The surface this binder covers on subunit B of bacterial anaerobic dimethyl sulfoxide reductase is made of cysteine-containing loops, short helical stretches and the edge of some strands. It mixes nonpolar side chains with charged ones. The binder is a 71-residue minibinder that faces it with its third and fourth helices.

Target sequence: MVKQYGFLINTKDCYGCRTCSMACKSENVTPPGVLWRRVREFNHDSPNTQAFITMSCNHCDDPQCLKVCPADTYTKRADGIVVQDHEKCIGCQMCIMACPYHAPVFDPAEGKTSKCNMCAERLDEELLPRCVESCPTGAIEFGEISELRKKHTTNWEVLEKRYKMPDHTISNPNIVIIGMED

Starting binder: NEYRERFLELVDELDEEDAREIRRKLERAQREKDPRAKYRILGEIMAQLHEAQPEQMSPELMRRMYRALLQ

A model of the two together, with the target as the first chain:
Amino acid sequence: MVKQYGFLINTKDCYGCRTCSMACKSENVTPPGVLWRRVREFNHDSPNTQAFITMSCNHCDDPQCLKVCPADTYTKRADGIVVQDHEKCIGCQMCIMACPYHAPVFDPAEGKTSKCNMCAERLDEELLPRCVESCPTGAIEFGEISELRKKHTTNWEVLEKRYKMPDHTISNPNIVIIGMED
Amino acid sequence: NEYRERFLELVDELDEEDAREIRRKLERAQREKDPRAKYRILGEIMAQLHEAQPEQMSPELMRRMYRALLQ
């Protein structure tokens, strides 16, 4: 039984094509303008240090979205997936503000937020998340977070100091990121 | 209730301009007949308060203050 699912992102293999974003959008039929998996570019004007990080909700150990939600829409499953009961959402957007990664996305037409569900229905059918399946270089891996962490260590100091990523100790995200230049 | 009182205390600690803006938004939310509009205004208030006083605004406190204001 998986205790905590997570992603590994190898930035050396990510070239920013955004295929993962479009596959996620197609699989989850998200409204126009709503992207659950987004690609961020770093050092745009510096070719030797230009890098891309693909990221979605990190299904954190201490999910701030769950703590702040006044409608109690979020649940952390036994396998670690943080799921949202979309029907309960009232559209207050506090989860976006509280999430260090701003992973939930507001749809103004519906008046509700949504976010990555780690493709839980696909996992129930023993399929990979669509973002992983679609990546042409294999830059996105998926699995038990403890196993991913045995393979590689995230250099949080570099990510936070040099690339201004949020303090990972706020929510303890279940992601491994490798390949960013120190 | 105690979370409504806590919210008012936090607003009173802001500078006058920010406090006045938040009180104005609260009055709008109280008059609002459309639940979705009310939910968004209250969310804006919490975000503004959090930005001004992040050290005093844990997610749990925000959740409880929001629920108290909604009633």
């Amino acid at each position: 039984m998986v205790k905590q699912y997570g992603f590994l992102i190898n930035t050396k293999d990510c070239y920013g094509c955004r295929t993962c974003s479009m596959a996620c959008k197609s699989e989850n039929v998200t409204p126009p303008g709503v992207l659950w998996r987004r690609v961020r570019e770093f050092n745009h004007d510096s070719p030797n240090t230009q890098a891309f990080i693909t990221m979605s909700c990190n299904h954190c150990d201490d999910p701030q979205c769950l703590k702040v939600c006044p409608a109690d829409t979020y649940t952390k499953r036994a396998d670690g997936i943080v799921v949202q009961d979309h029907e309960k959402c009232i559209g207050c957007q506090m989860c976006i503000m509280a999430c260090p990664y701003h992973a939930p996305v507001f749809d103004p037409a519906e008046g509700k937020t949504s976010k990555c569900n780690m493709c839980a229905e696909r996992l129930d059918e023993e399929l990979l998340p669509r973002c992983v399946e679609s990546c042409p270089t294999g830059a996105i891996e998926f699995g038990e977070i403890s196993e991913l962490r045995k393979k590689h260590t995230t250099n949080w100091e570099v990510l936070e100091k040099r690339y201004k990523m949020p303090d990972h100790t706020i929510s303890n995200p279940n992601i491994v990121i490798i390949g960013m230049e120190d | 209730n105690e979370y409504r009182e806590r919210f008012l205390e936090l607003v009173d600690e802001l500078d006058e301009e920010d406090a006045r803006e938040i009180r104005r938004k609260l009055e709008r939310a109280q008059r609002e007949k459309d639940p979705r509009a009310k939910y968004r205004i209250l969310g804006e208030i919490m975000a503004q308060l959090h930005e001004a006083q992040p050290e005093q605004m844990s997610p749990e406190l925000m959740r409880r203050m929001y629920r108290a204001l909604l009633q």

Structures and outcomes alike are computed rather than measured, with each edit's effect inferred from a prediction of the interface. Every candidate is built from the best design so far and compared with it.

## Candidate 1: positions 50 and 56

The binder's edits are H50→K and Q56→K. H50, in helix 3, rests against target M97, while Q56 sits in a loop without lasting target contact. If both are made, binding is predicted to be better, and this becomes the best design so far.

K50 still lies against M97, which binder A47 now touches too, and K56 stays clear of the target. Lysine's flexible hydrocarbon stem may fit the methionine better than a ring does, though the edits are not tested separately.

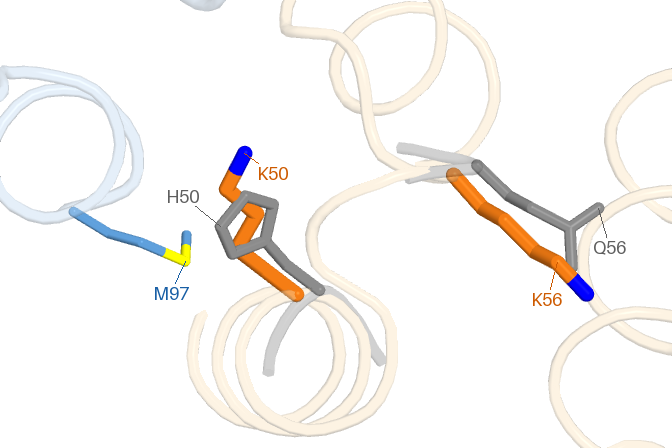
H50→K and Q56→K with target M97; in the close-ups, old side chains are gray, new ones orange and target residues blue. Only one of the repeated predictions is pictured each time, with dashes for its possible hydrogen bonds; the description keeps to bonds found in a majority of the models.

## Candidate 2: positions 62 and 63

M62→K and R63→Q both alter helix 4. At the start, M62 nestles against target V68, M94 and M97. R63 touches target V68 and C69, hydrogen-bonds to the C69 backbone and forms a salt bridge with D72. Carrying these edits, the binder is predicted to bind far worse, so both are dropped.

The model cannot place it reliably. Putting a charge among nonpolar residues could be costly, as could removing the charge that pairs with D72.

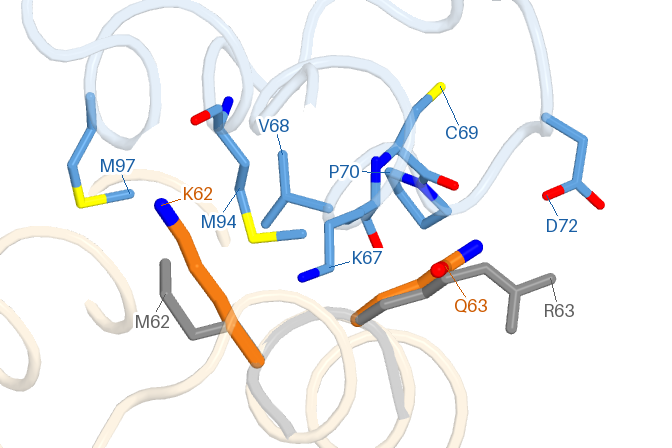
M62→K and R63→Q, overlaid on the earlier design's pose, with target V68, C69, D72, M94 and M97.

## Candidate 3: positions 39, 50 and 67

This candidate combines Y39→R, K50→R and R67→S. In helix 3, Y39 leans on target I90 and K50 on M97. In helix 4, R67 lies against target P70, hydrogen-bonds to its backbone and pairs with D72. The predicted effect on binding is strongly detrimental, and the edits are discarded.

R39 still reaches I90, but R50 only grazes target M97 and A98, and S67 hardly meets P70. Serine is probably too short to cover the proline, and arginine may replace the aromatic ring poorly.

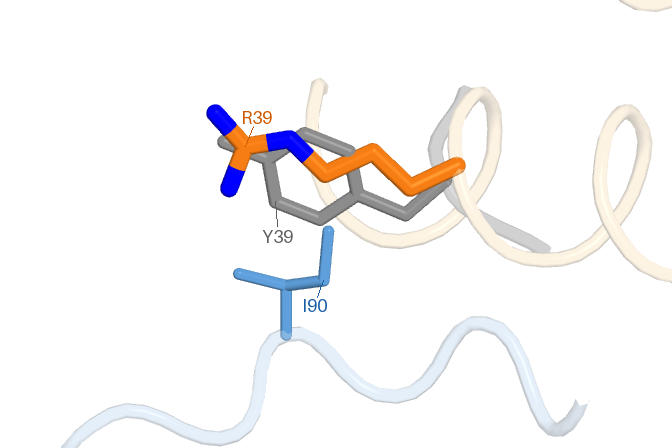
Y39→R beside target I90.

## Candidate 4: positions 63 and 66

Next come R63→K and Y66→F. R63 links helix 4 to target V68, C69 and D72, while Y66 sits against target P70, I90, C92 and M94. The binder bearing these edits is predicted to engage the target more tightly, and it becomes the best design so far.

K63 keeps the salt bridge and its packing, loses the backbone hydrogen bond and adds contact with P70. F66 touches the same residues as tyrosine did. Shedding a hydroxyl plausibly suits these nonpolar surroundings, but either edit could supply the gain.

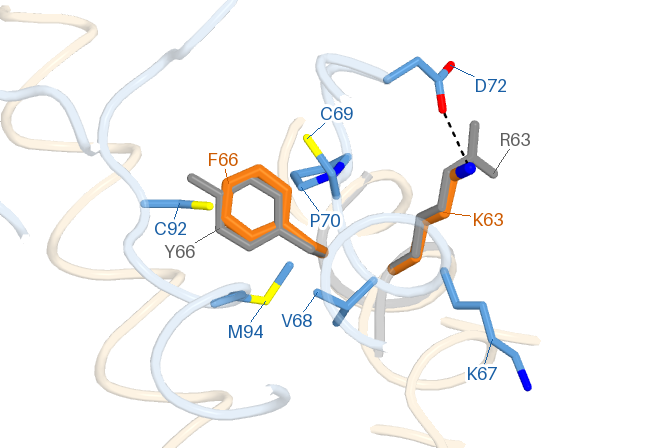
R63→K and Y66→F with target V68, C69, P70, D72, C92 and M94.

## Candidate 5: positions 46, 59 and 67

The edits are M46→H, P59→R and R67→H. Binder M46, in helix 3, meets target M94. P59, early in helix 4, rests on target K67 and V68, and binder R67 engages P70 and D72. Once these are made, the modelled interaction is severely undermined, and none is kept.

No dependable arrangement emerges. Histidine is more polar than methionine and shorter than arginine, and R59 would bring a positive charge near the target's K67. Any of these might contribute.

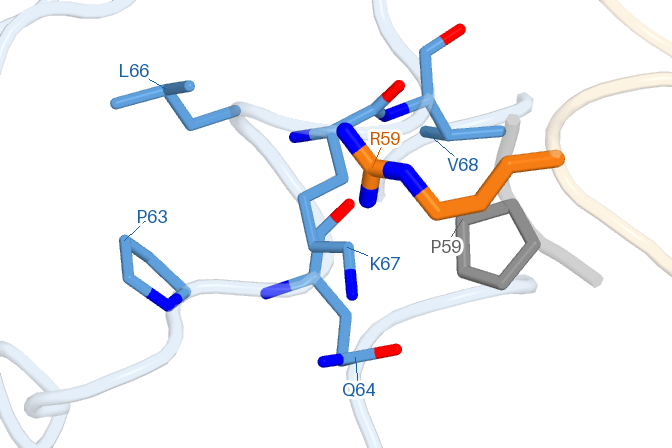
P59→R, overlaid on the earlier design's pose, with target Q64, K67 and V68.

## Candidate 6: positions 39 and 47

Y39→K and A47→L change the helix 3 residues touching target I90 and M97, respectively. With them, the binder appears in the prediction to bind much less tightly, so they are set aside.

K39 only brushes target I90 and C92, while L47 maintains contact with M97. Binder R36 is also no longer close to the like charge of target K112. Lost aromatic cover over I90 is a plausible cause, although leucine may crowd the interface too.

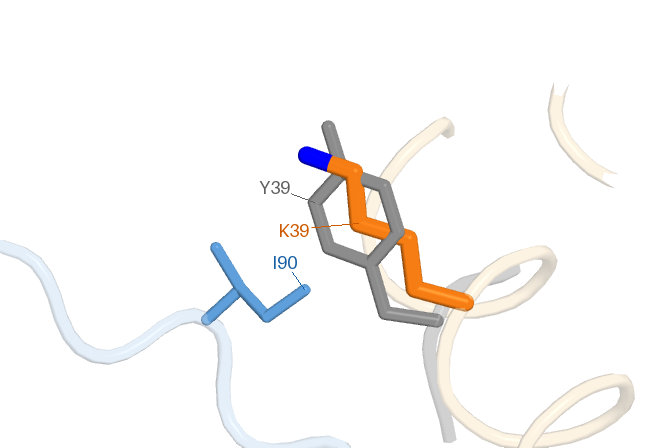
Y39→K beside target I90.

## Candidate 7: positions 50 and 60

Here K50→R accompanies E60→L. K50 lies against target M97. E60, in helix 4, began with a salt bridge to target K67 but by now scarcely touches it. If both edits are made, predicted binding is comparable, and the best design so far stands.

R50 skims M97 and A98, and L60 skims target K67. Both positions seem to have some latitude, which suggests that K50→R was not the main problem in candidate 3.

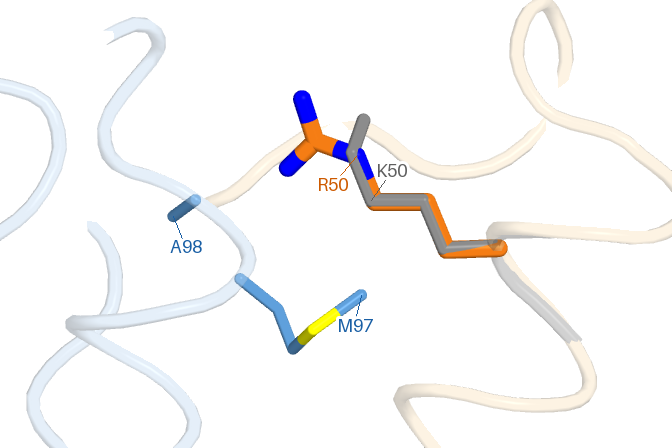
K50→R beside target M97 and A98.

## Candidate 8: positions 1, 39 and 63

This candidate has N1→S, Y39→K and K63→Q. The binder's terminal N1 makes no persistent target contact, Y39 covers target I90, and K63 touches V68, C69 and P70 while pairing with D72. Carrying these edits, the binder is expected to bind far worse, and it is not taken forward.

Its position on the target is uncertain. K39 and Q63 have each appeared in a poor candidate already, so the lost ring and the lost charge are both suspects.

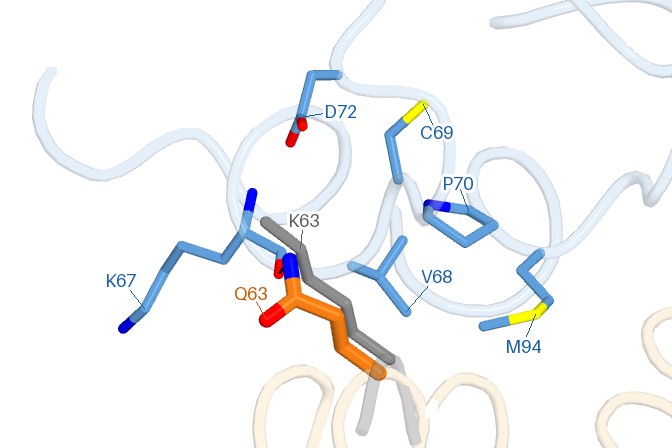
K63→Q with target V68, C69, P70 and D72.

## Candidate 9: positions 51, 63 and 66

E51→Q joins K63→R and F66→Q. E51, in helix 3, has no regular target partner at this stage. K63 pairs with target D72, and F66 lies against P70, I90, C92 and M94. The computed effect on binding is very unfavorable, and the edits are dropped.

The prediction settles on no clear complex. Arginine at 63 was compatible with the starting interface, so the likelier cause is a polar glutamine replacing the ring at 66.

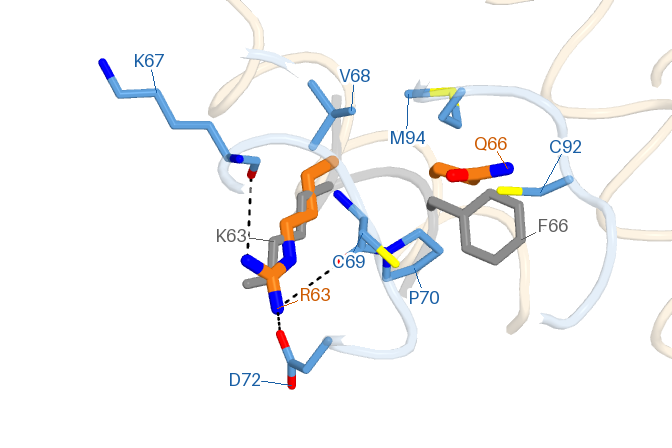
K63→R and F66→Q with target V68, P70, D72, C92 and M94.

## Candidate 10: positions 1, 44 and 67

The edits are N1→S, E44→A and R67→K. Neither the terminal N1 nor E44 in helix 3 holds a contact with the target. R67 has its packing and backbone hydrogen bond at target P70 and its salt bridge to D72. The binder bearing these edits is predicted to engage the target more tightly, and it becomes the best design so far.

S1 and A44 make no lasting contact either, and binder K67 retains only the packing on P70. Elsewhere, binder R36 gains a hydrogen bond to the backbone of target C89. That may offset the lost polar contacts, but it does not reveal which edit helps.

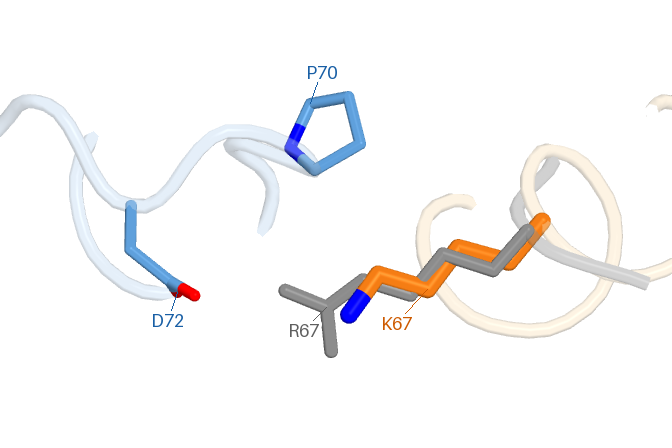
R67→K with target P70 and D72.

## Candidate 11: positions 59 and 66

P59→Q and F66→N both lie in helix 4. P59 touches target K67 and V68, and F66 meets P70, I90, C92 and M94. Once they are made, the predicted interaction is greatly weakened, and neither is retained.

No trustworthy placement results. As in candidate 9, an amide replaces the aromatic ring, probably leaving a nonpolar patch poorly covered. Losing proline may also disturb the start of the helix.

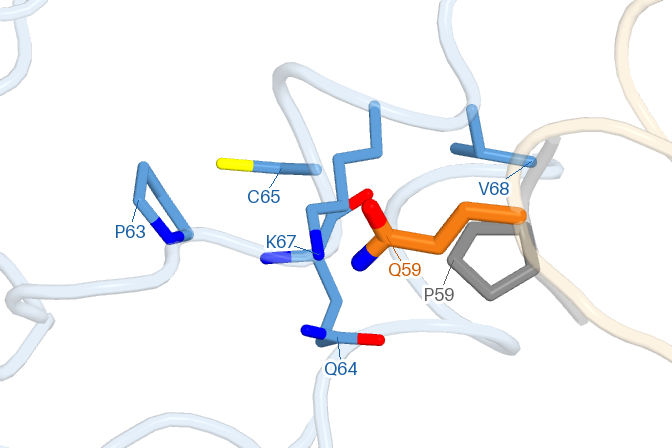
P59→Q, overlaid on the earlier design's pose, with target Q64, K67 and V68.

## Candidate 12: positions 47, 59 and 60

This candidate carries A47→G, P59→R and E60→K. A47 touches target M97, P59 rests on target K67 and V68, and E60 once again forms a salt bridge with that lysine. With these edits, the modelled binder appears to bind far less tightly, so they are discarded.

The model finds no convincing fit. The added positive charges could repel target K67, while glycine removes a methyl group and tends to loosen helices.

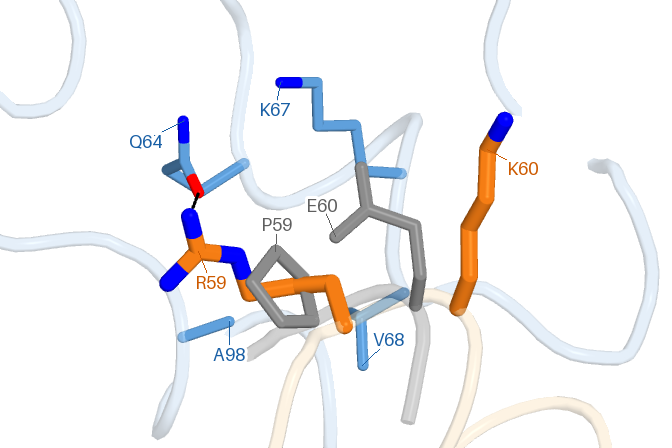
P59→R and E60→K with target Q64, K67, V68 and A98.

## Candidate 13: positions 36, 40 and 67

The edits are R36→K, R40→N and K67→R. In helix 3, R36 hydrogen-bonds to the backbones of target C89 and G111 and lies against K112 despite their like charges. R40 rests on target F106, and binder K67 on P70. If these are made, predicted binding is poorer, and the best design so far is unchanged.

K36 merely grazes target E110, and N40 only brushes G91, Q93 and F106. R67 recovers its bonds to P70 and D72, so the loss probably comes from helix 3, where shorter side chains lack arginine's reach and its flat hydrogen-bonding tip.

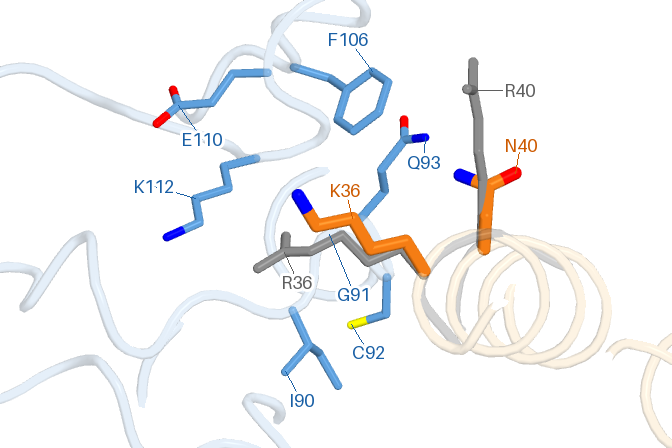
R36→K and R40→N with target G91, Q93, F106, E110 and K112.

## Candidate 14: positions 40, 47 and 63

R40→F, A47→Y and K63→I change the residues that meet target F106, M97 and the stretch from V68 to D72, respectively. Carrying them, the binder is predicted to bind much worse, and they are left behind.

The complex is too uncertain to assign contacts. Tyrosine may be too large for alanine's space, and isoleucine cannot pair with D72. The effect of F40 cannot be separated from theirs.

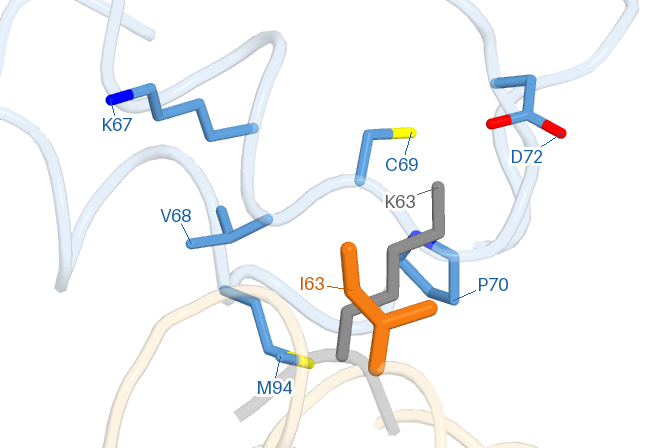
K63→I with target V68, C69, P70 and D72.

## Candidate 15: positions 51, 59 and 63

Here the edits are E51→W, P59→K and K63→F. E51 now lies against target M97, P59 touches target K67 and V68, and K63 bridges to D72. The expected effect on binding is severely detrimental, and none is adopted.

The binder has no well-defined position. Losing both the proline and the charge at 63 resembles earlier poor candidates, and tryptophan's bulk could add to the cost.

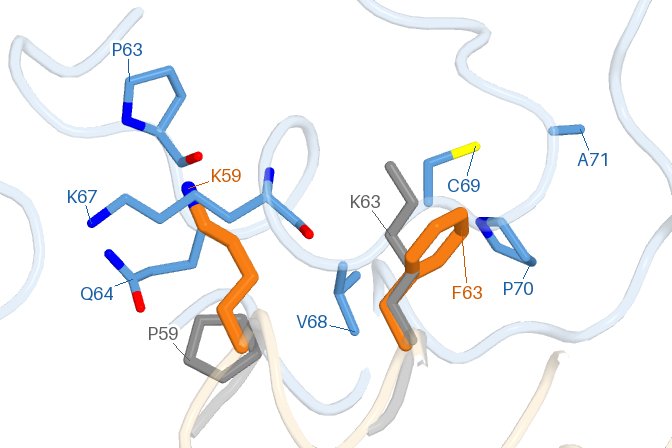
P59→K and K63→F, overlaid on the earlier design's pose, with target K67, V68, C69 and P70.

## What the predictions favor

The overall best is candidate 10, which carries N1→S, E44→A, H50→K, Q56→K, R63→K, Y66→F and R67→K. It is predicted to bind far better than the starting design, with a confidently modelled interface.

Final binder: SEYRERFLELVDELDEEDAREIRRKLERAQREKDPRAKYRILGAIMAQLKEAQPEKMSPELMKRMFKALLQ

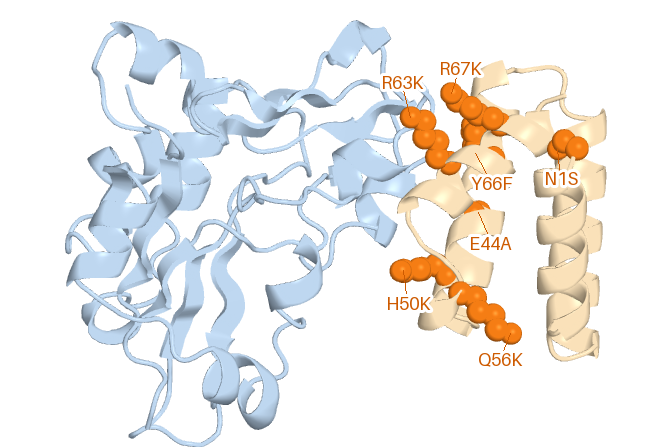
The final complex, with the target pale blue, the binder pale orange and side chains that differ from the start as orange spheres.

The predictions favor nonpolar cover over the target's nonpolar residues. That means an aromatic ring at binder position 66, with phenylalanine in the best design, tyrosine at 39 against I90, and methionines at 46 and 62 around M94. Beside target M97, they favor a small alanine at 47, while 50 accepts lysine or arginine. Proline is preferred at 59, against target K67 and V68.

Around this patch, they favor a positive charge at binder position 63 for target D72, and a long side chain at 67 to cover P70, where a salt bridge seems dispensable. Arginines suit 36, reaching the target backbone at C89 and G111, and 40, lying on F106.

The changes to avoid are amides at 66, positive charges at 39 or 62, neutral residues at 63, replacement of P59, and bulk or glycine at 47. Each was tried only alongside other edits, so the firmest of these warnings are the recurring ones, at 39, 59, 63 and 66.